Substitutions in a minibinder against the immunity repressor

The target was the immunity repressor.

Target sequence: MPQTYIKPTTTIEAYATYRLGRKVTVEEAATSLGLSRTQYWNRRTEEKIGADHVLRAAHYFGLNPVQALVEMGCIPLATLRECVAAWDAEWDAKD

Starting minibinder: SPVEELLDIFLSGLRSLLSVYRRARRRREDPEEALERAFSDFASSAREIVSSHSADDEVLSSAAGSMIEFAASFLRAIRRARRS

Here is the predicted structure of the unmutated complex.
């Protein structure tokens, strides 16, 4: 079983709002994915927003793609804990 | 999908770096050369995914670049931990 990523635990607009320090709307989130507002809303409702969408949104908003995957919960925590143990206490919170 | 392939390469690369580090620690050996080789292999694989699937895909390219930088940061942390 090679695939280990999972669905995000928060919305693109909530994460982008947090990281950018300004309100990011549902419309802006849809735009970041190249979707209409309706298309985006439908995908959210159907829980079809995944890691590929997170990467696209991160690129659009100028956010770090790996940090977004981690913070939105798309990478399994077990894998990250192994990496963090090797990095000691400072999992790159500054990024 | 190319995103899934890139994610698989990334996670495999991180596990490889961890494996090299853990083995060196158990054996009281300097992992520097093996870590550099594992990082180089990962970076080459990530770049190959980008060029083979969509050389013009800025999203895929940006993600690969960020993953390579993340792995480089990992190496930096390991080197720092060795000195302490």
């Amino acid at each position: 079983m090679p695939q280990t990523y999972i669905k995000p635990t928060t919305t693109i607009e909530a994460y982008a709002t947090y990281r950018l320090g300004r309100k990011v709307t549902v419309e802006e989130a849809a735009t970041s994915l190249g979707l209409s507002r309706t298309q985006y809303w439908n995908r959210r409702t159907e829980e079809k927003i995944g890691a590929d969408h997170v990467l696209r949104a991160a690129h659009y908003f100028g956010l770090n793609p790996v940090q977004a995957l981690v913070e939105m919960g798309c990478i399994p925590l077990a894998t990250l804990r192994e990496c963090v143990a090797a990095w000691d206490a400072e999992w790159d919170a500054k990024d | 999908s190319p995103v899934e392939e890139l994610l698989d390469i990334f996670l495999s690369g991180l596990r490889s770096l961890l494996s090299v580090y853990r083995r060196a620690r158990r054996r009281r050996e300097d992992p520097e050369e093996a870590l550099e080789r594992a990082f180089s292999d990962f970076a080459s694989s990530a770049r190959e995914i980008v060029s083979s699937h969509s050389a013009d895909d800025e999203v895929l390219s940006s993600a690969a670049g960020s993953m390579i930088e993340f792995a480089a940061s990992f190496l930096r942390a390991i080197r720092r931990a060795r000195r302490s």

All structures and binding changes here were computed predictions, not measurements.

The first mutant changed binder Phe10 to Met in helix 1 and Phe70 to Leu in helix 3. Both rings had rested against target Val66. The pair made predicted binding much weaker, and the starting design remained the incumbent, the best so far. The mutant could not be placed reliably on the target, perhaps because the smaller side chains covered Val66 poorly.

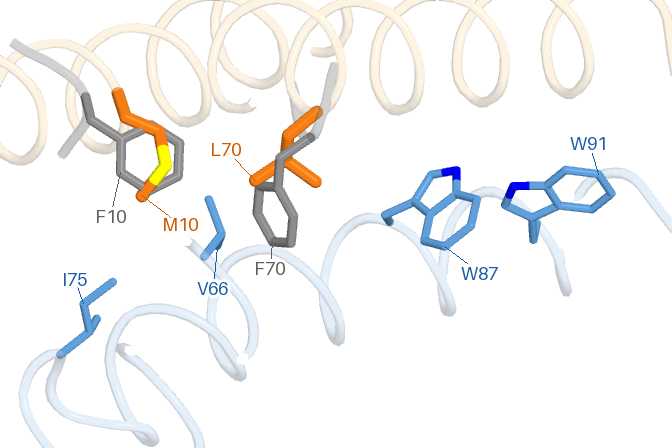
Binder Phe10 to Met and Phe70 to Leu near target Val66, Ile75 and Trp87, with old side chains gray, new ones orange and target residues blue. In every panel, a dashed line is a polar contact in that particular model; the text follows the consensus of the predictions, so the two can differ.

Next came Leu18 to Gln, Val59 to Gln and Ser62 to Tyr. In helix 1, Leu18 had touched target Glu82 and Cys83; in helix 3, Val59 had met target Leu55, Arg56 and His59, while Ser62 grazed His59 and Pro65. With these swapped in, the design ended up a weaker predicted binder. No dependable arrangement emerged, and making hydrophobic contact residues polar may have contributed.

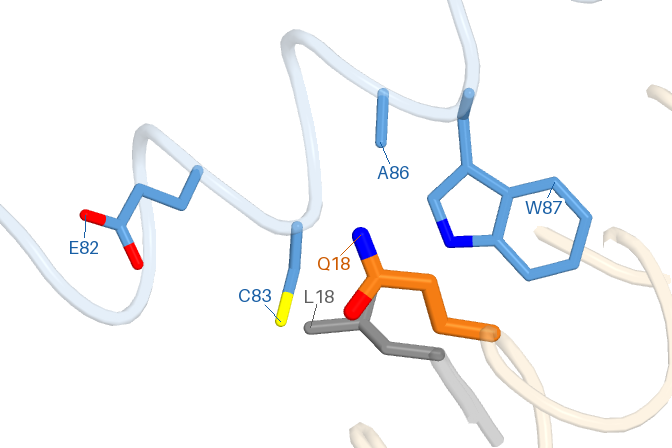
Binder Leu18 to Gln near target Glu82 and Cys83.

Ala77 to Arg and Ile78 to Leu altered the end of helix 3, where Ala77 had touched target Trp87 and Ile78 had no lasting partner. The effect on predicted binding was positive, and this mutant became the incumbent. Arg77 formed a salt bridge with target Glu90, although binder Leu14 lost target Cys83 and binder Leu18 lost target Glu82. The charge pair was a plausible cause, but Leu78 was not tested separately.

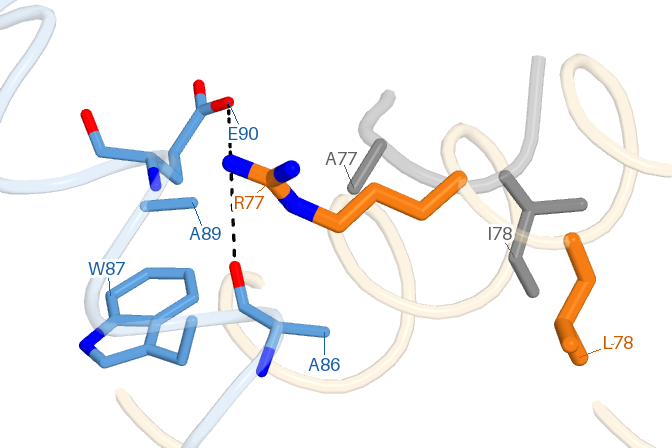
Binder Ala77 to Arg and Ile78 to Leu near target Trp87 and Glu90.

The next mutant combined Phe10 to Tyr, Leu11 to Phe and Ser62 to Met. Phe10 had contacted target Val66, Leu11 had contacted target Ile75, and Ser62 had brushed target His59 and Pro65. This sequence was predicted to bind far more loosely than the incumbent. Its placement was uncertain, so crowding by the enlarged helix 1 side chains was only a possibility.

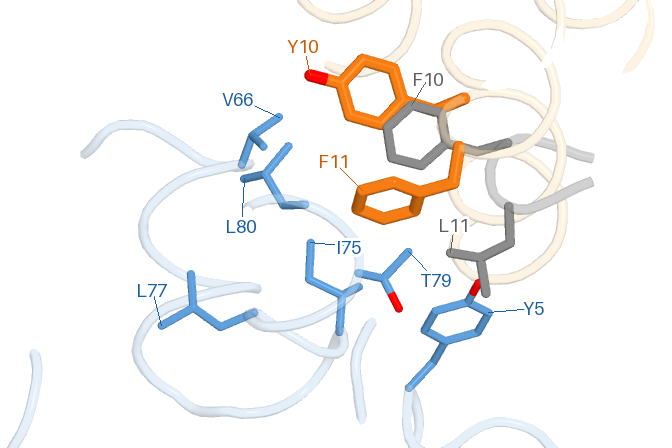
Binder Phe10 to Tyr and Leu11 to Phe near target Tyr5, Val66 and Ile75.

Phe10 to Leu, Leu18 to Phe and Arg77 to Leu replaced residues that had met target Val66, Cys83 and Glu90, respectively. Together they made modelled binding much weaker. No trustworthy complex resulted. Leucine could supply neither an aromatic ring at position 10 nor a salt bridge at 77, and either loss might have mattered.

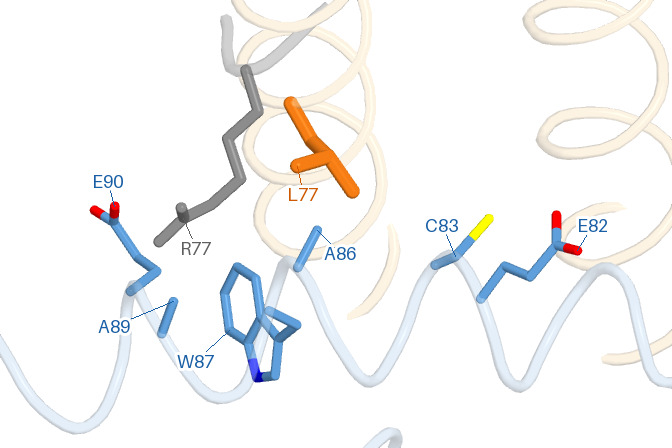
Binder Arg77 to Leu, overlaid on the incumbent's pose, near target Trp87 and Glu90.

Phe10 to Tyr and Phe70 to Tyr each added a hydroxyl to a ring lying against target Val66; Phe70 had also reached target Trp87. With both swapped in, the design ended up a far weaker predicted binder. Its contacts could not be established. Burying a hydroxyl without a hydrogen-bond partner is costly, which may explain why such modest changes fared badly.

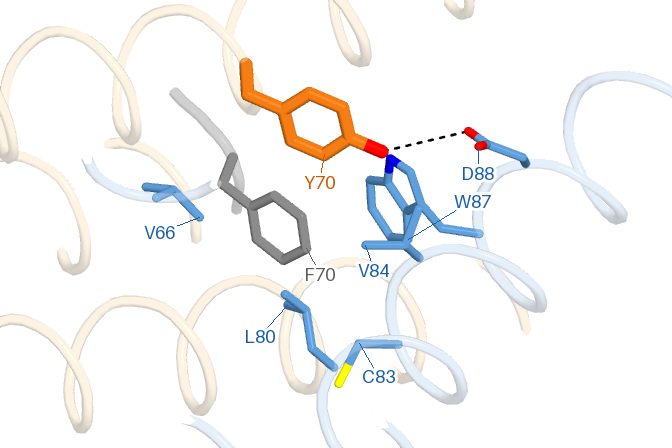
Binder Phe70 to Tyr near target Val66, Leu80 and Trp87.

Another mutant carried Leu7 to Tyr, Leu11 to Val and Phe70 to Glu. On the target, Leu7 had touched Tyr5, Leu11 had touched Ile75, and Phe70 had touched Val66 and Trp87. The effect on computed binding was strongly negative. The binder found no convincing position, and a carboxylate facing a nonpolar patch was one likely liability.

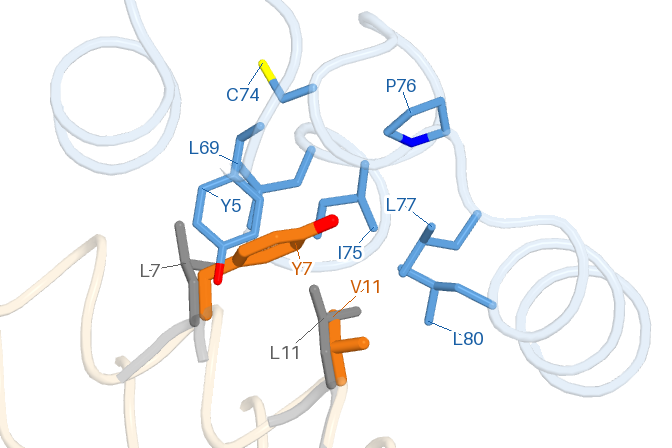
Binder Leu7 to Tyr and Leu11 to Val, overlaid on the incumbent's pose, near target Tyr5 and Ile75.

Ser62 to Pro and Phe70 to Leu both fell in helix 3. Ser62 had skimmed target His59 and Pro65, while Phe70 leaned on target Val66 and Trp87. The sequence containing them bound far more loosely in the prediction. No reliable complex was obtained. Proline lacks the backbone hydrogen that a helix uses for bonding, so helix distortion could have compounded the loss of the ring.

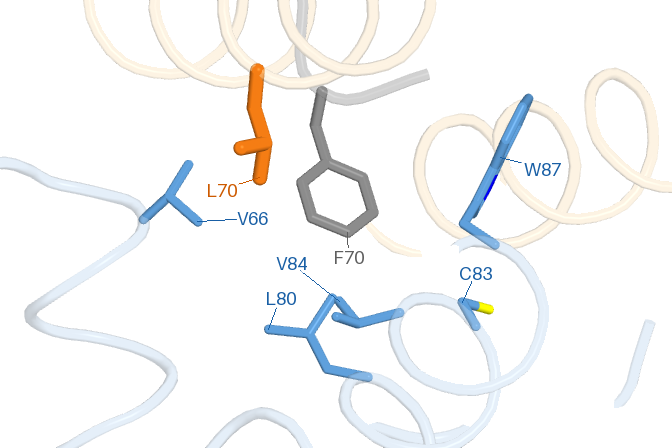
Binder Phe70 to Leu near target Val66, Cys83 and Trp87.

Early in helix 1 came Val3 to Leu and Asp8 to Ser. Val3 had sat against target Asp52 and Leu55, and Asp8 had hydrogen-bonded to target Tyr5. These substitutions made predicted binding much stronger, and both were carried forward. Leu3 kept the same partners, while Ser8 had no persistent contact. The binder shifted: its Leu7 gained target Ala51 and Asp52, its Val59 lost target Leu55, and its Glu4 approached the like-charged target Asp52. Better seating of helix 1 may have outweighed the costs, though neither substitution could be credited alone.

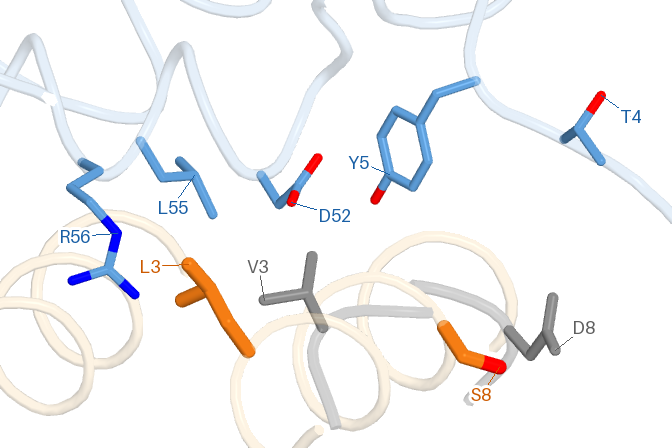
Binder Val3 to Leu and Asp8 to Ser near target Tyr5, Asp52 and Leu55.

Leu3 to Val was then paired with Val59 to Gln. Leu3 had contacted target Asp52 and Leu55, and Val59 had contacted target Arg56 and His59. With this pair, the design ended up a much weaker predicted binder than the new incumbent. It had no well-defined placement. Shortening one nonpolar side chain and making the other polar may have loosened the hold on this target helix.

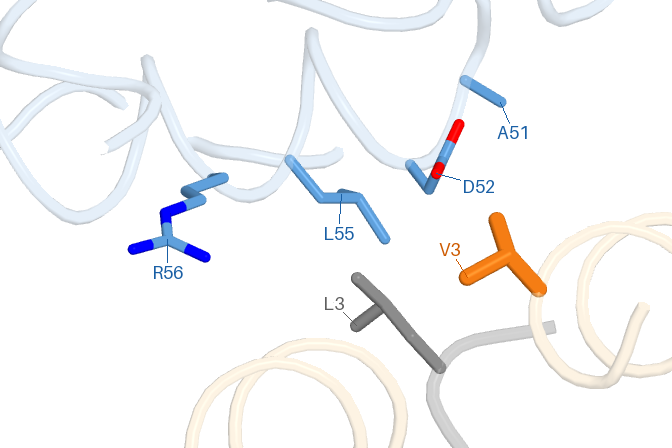
Binder Leu3 to Val near target Asp52, Leu55 and Arg56.

Phe10 to Val and Arg77 to Val followed. Phe10 had still rested on target Val66, but Arg77 by now only grazed target Trp87, without its earlier salt bridge. The effect on predicted binding was strongly negative. The new contacts were uncertain; valine's short reach and modest tendency to form helices were both possible causes.

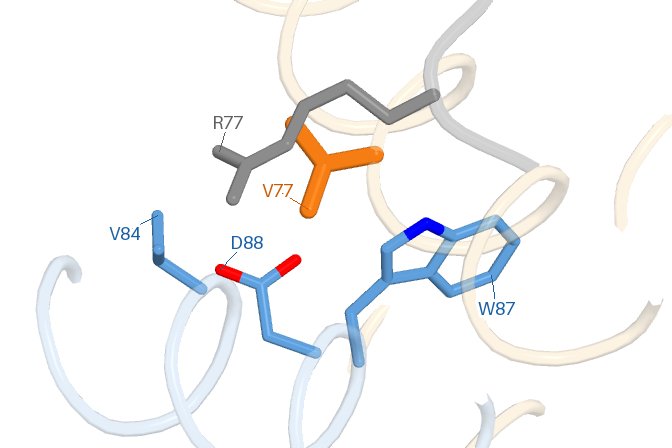
Binder Arg77 to Val, overlaid on the incumbent's pose, near target Val84, Trp87 and Asp88.

Glu58 to Tyr and Phe70 to Trp changed helix 3, where Glu58 had brushed target His59 and Phe70 had met target Val66. This sequence was predicted to bind much more loosely. Tyr58 remained marginal, and Trp70 touched target Val66 and Leu80. However, the binder moved, and its Ser66 lost both packing and a hydrogen bond with target Val66. The larger ring may have displaced its neighbours.

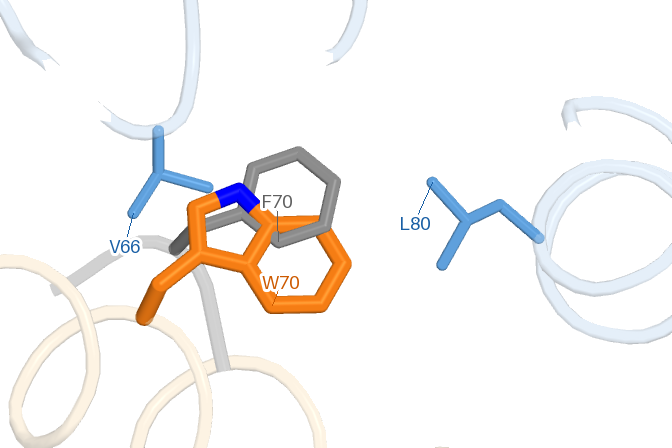
Binder Phe70 to Trp near target Val66 and Leu80.

The next pair was Leu14 to His and Arg77 to Asn. Leu14, in helix 1, had no consistent partner, and Arg77 had only slight contact with target Trp87. The substitutions made computed binding weaker. His14 just reached target Leu80, and Asn77 held no contact. Binder Phe10 gained target Ile75, but binder Leu11 and Ser66 lost packing against target Pro76 and Val66, respectively. Those indirect losses may have been responsible.

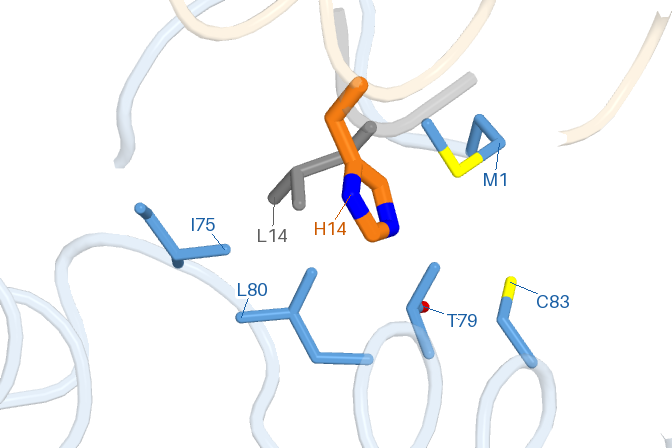
Binder Leu14 to His near target Thr79, Leu80 and Cys83.

Arg15 to Asn, Asp30 to Glu and Phe70 to Met came together. Arg15 in helix 1 had lain against target Gln3, Asp30 occupied a loop without stable contact, and Phe70 had touched target Val66. With these swapped in, the design ended up a far weaker predicted binder. Asn15 scarcely reached Gln3, Glu30 stayed free, and Met70 retained Val66. Binder Phe74 gained target Trp87, but binder Leu7 lost target Asp52, and binder Ser66 lost its hydrogen bonds to target Asn64 and Val66. Merely touching Val66 was apparently insufficient; phenylalanine's shape may have helped position helix 3.

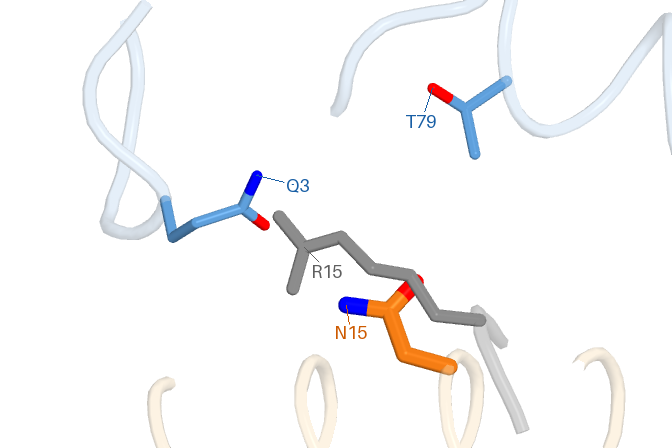
Binder Arg15 to Asn near target Gln3 and Thr79.

Leu14 to Met and Arg15 to Gln changed adjacent residues, the first without a regular partner and the second lying against target Gln3. The effect on predicted binding was about neutral, so the incumbent stayed. Met14 grazed target Leu80, Gln15 hydrogen-bonded to Gln3, and binder Phe74 gained target Trp87. These gains may have been offset as binder Leu3 and Ser66 lost packing against target Leu55 and Val66, respectively.

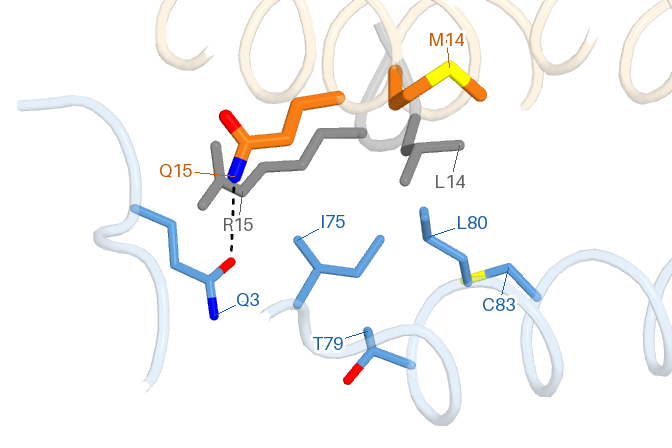
Binder Leu14 to Met and Arg15 to Gln near target Gln3 and Leu80.

Another mutant combined Leu7 to Phe, Leu11 to Val and Ser66 to Ala. Leu7 had nestled among target Tyr5, Ala51, Asp52 and Leu55, with a backbone hydrogen bond to Tyr5. Leu11 had met target Gln3, Tyr5 and Pro76. Ser66 had touched target Pro65 and Val66 while hydrogen-bonding to Asn64 and the Val66 backbone. This sequence bound more loosely in the prediction. In a shifted complex, Phe7 met target Thr4, Ala51, Leu69 and Cys74, Val11 kept only Pro76, and Ala66 kept only Pro65. Helix 1 gained some contacts elsewhere, but binder Ala63 and Met67 lost target Leu55 and Val66, respectively. A poorer fit around Tyr5 and Leu55 was a plausible cause.

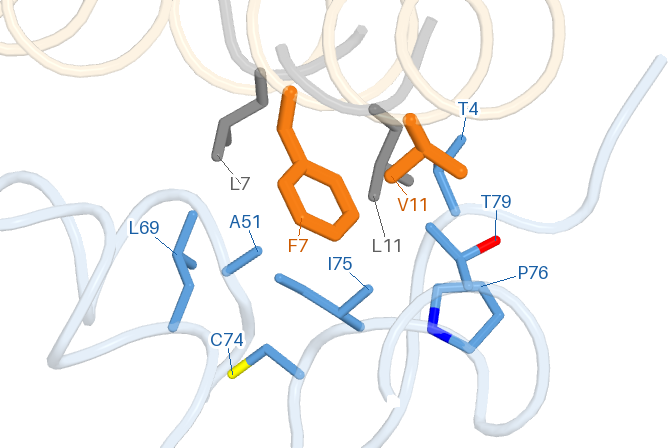
Binder Leu7 to Phe and Leu11 to Val near target Thr4, Ala51, Leu69 and Pro76.

Tyr21 to Gly came with Leu35 to Met in helix 2 and Glu69 to Val in helix 3. Only Tyr21, in helix 1, had engaged the target, covering its Ala86, Trp87 and Glu90 and hydrogen-bonding to Glu90. The substitutions made modelled binding weaker. None of the new residues held a contact. Losing the ring probably mattered, although changes to the binder's own stability could also have contributed.

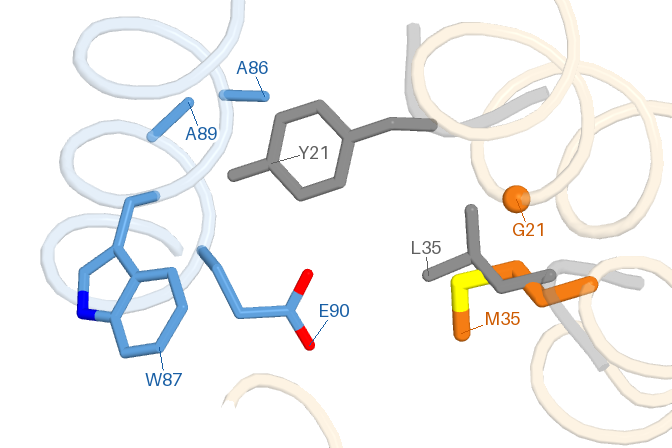
Binder Tyr21 to Gly and Leu35 to Met, with target Ala86, Trp87 and Glu90.

Ser62 to Glu, Ser66 to Ala and Phe74 to Leu ran along helix 3. Ser62 had touched target His59, Ser66 had engaged target Asn64, Pro65 and Val66, and Phe74 had met target Cys83. With these swapped in, the design ended up a stronger predicted binder and became the incumbent. Glu62 hydrogen-bonded to His59 and lay against both it and Pro65, Ala66 kept only Pro65, and Leu74 touched target Cys83 and Trp87. As the binder shifted, its Leu14 gained target Thr79, and its Met67 gained target Leu55 while its Leu3 lost that contact. Glutamate's reach and the repacking may have outweighed the lost Ser66 hydrogen bonds, but the contributions were not separated.

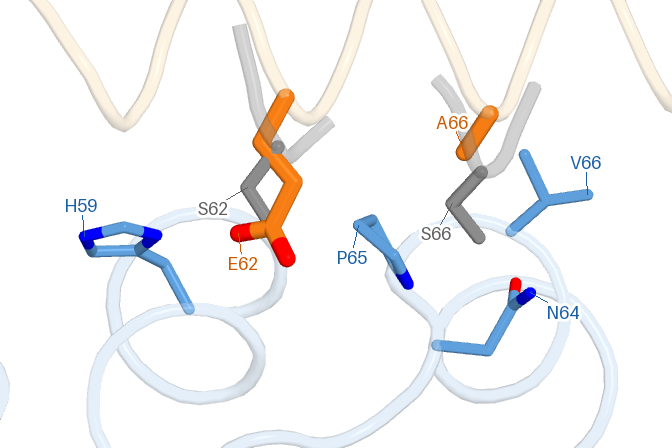
Binder Ser62 to Glu and Ser66 to Ala near target His59, Asn64, Pro65 and Val66.

That mutant was the best overall, with a confidently modelled interface and far better predicted binding than the start. It carried Val3 to Leu, Asp8 to Ser, Ser62 to Glu, Ser66 to Ala, Phe74 to Leu, Ala77 to Arg and Ile78 to Leu.

Final sequence: SPLEELLSIFLSGLRSLLSVYRRARRRREDPEEALERAFSDFASSAREIVSSHSADDEVLSEAAGAMIEFAASLLRRLRRARRS

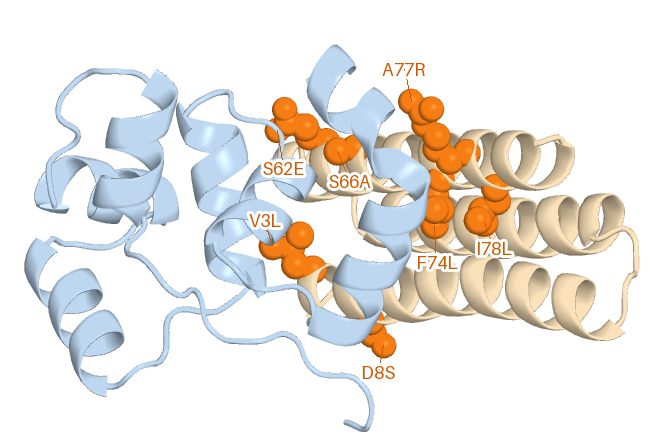
The whole final complex, with the target pale blue, the binder pale orange and side chains that differ from the start as orange spheres.

The predictions favored a largely nonpolar face built from binder helices 1 and 3, with Phe10 and Phe70 against target Val66. Every mutant replacing either ring fared far worse, although each carried more than one substitution. Leucines suited binder position 3 by target Asp52 and Arg56, position 7 among target Tyr5, Ala51, Leu55 and Leu69, and position 11 by target Gln3, Tyr5 and Pro76. Binder Val59, Ala63 and Met67 covered the region around target Leu55 and His59, while binder Leu74 and Arg77 met target Trp87.

Around that face, the favored design placed Glu62 to hydrogen-bond with target His59, Arg15 with target Thr79 and Ser73 with target Trp87. Binder Arg22 formed a salt bridge with target Glu82, which binder Leu18 also touched, and a small residue fitted position 66 beside target Pro65. With the caution that substitutions came in groups, the predictions argued against resizing or adding polarity to the central phenylalanines, resizing the leucines at 7 and 11, putting glutamine at 18 or 59, and introducing proline or glycine into the contact helices.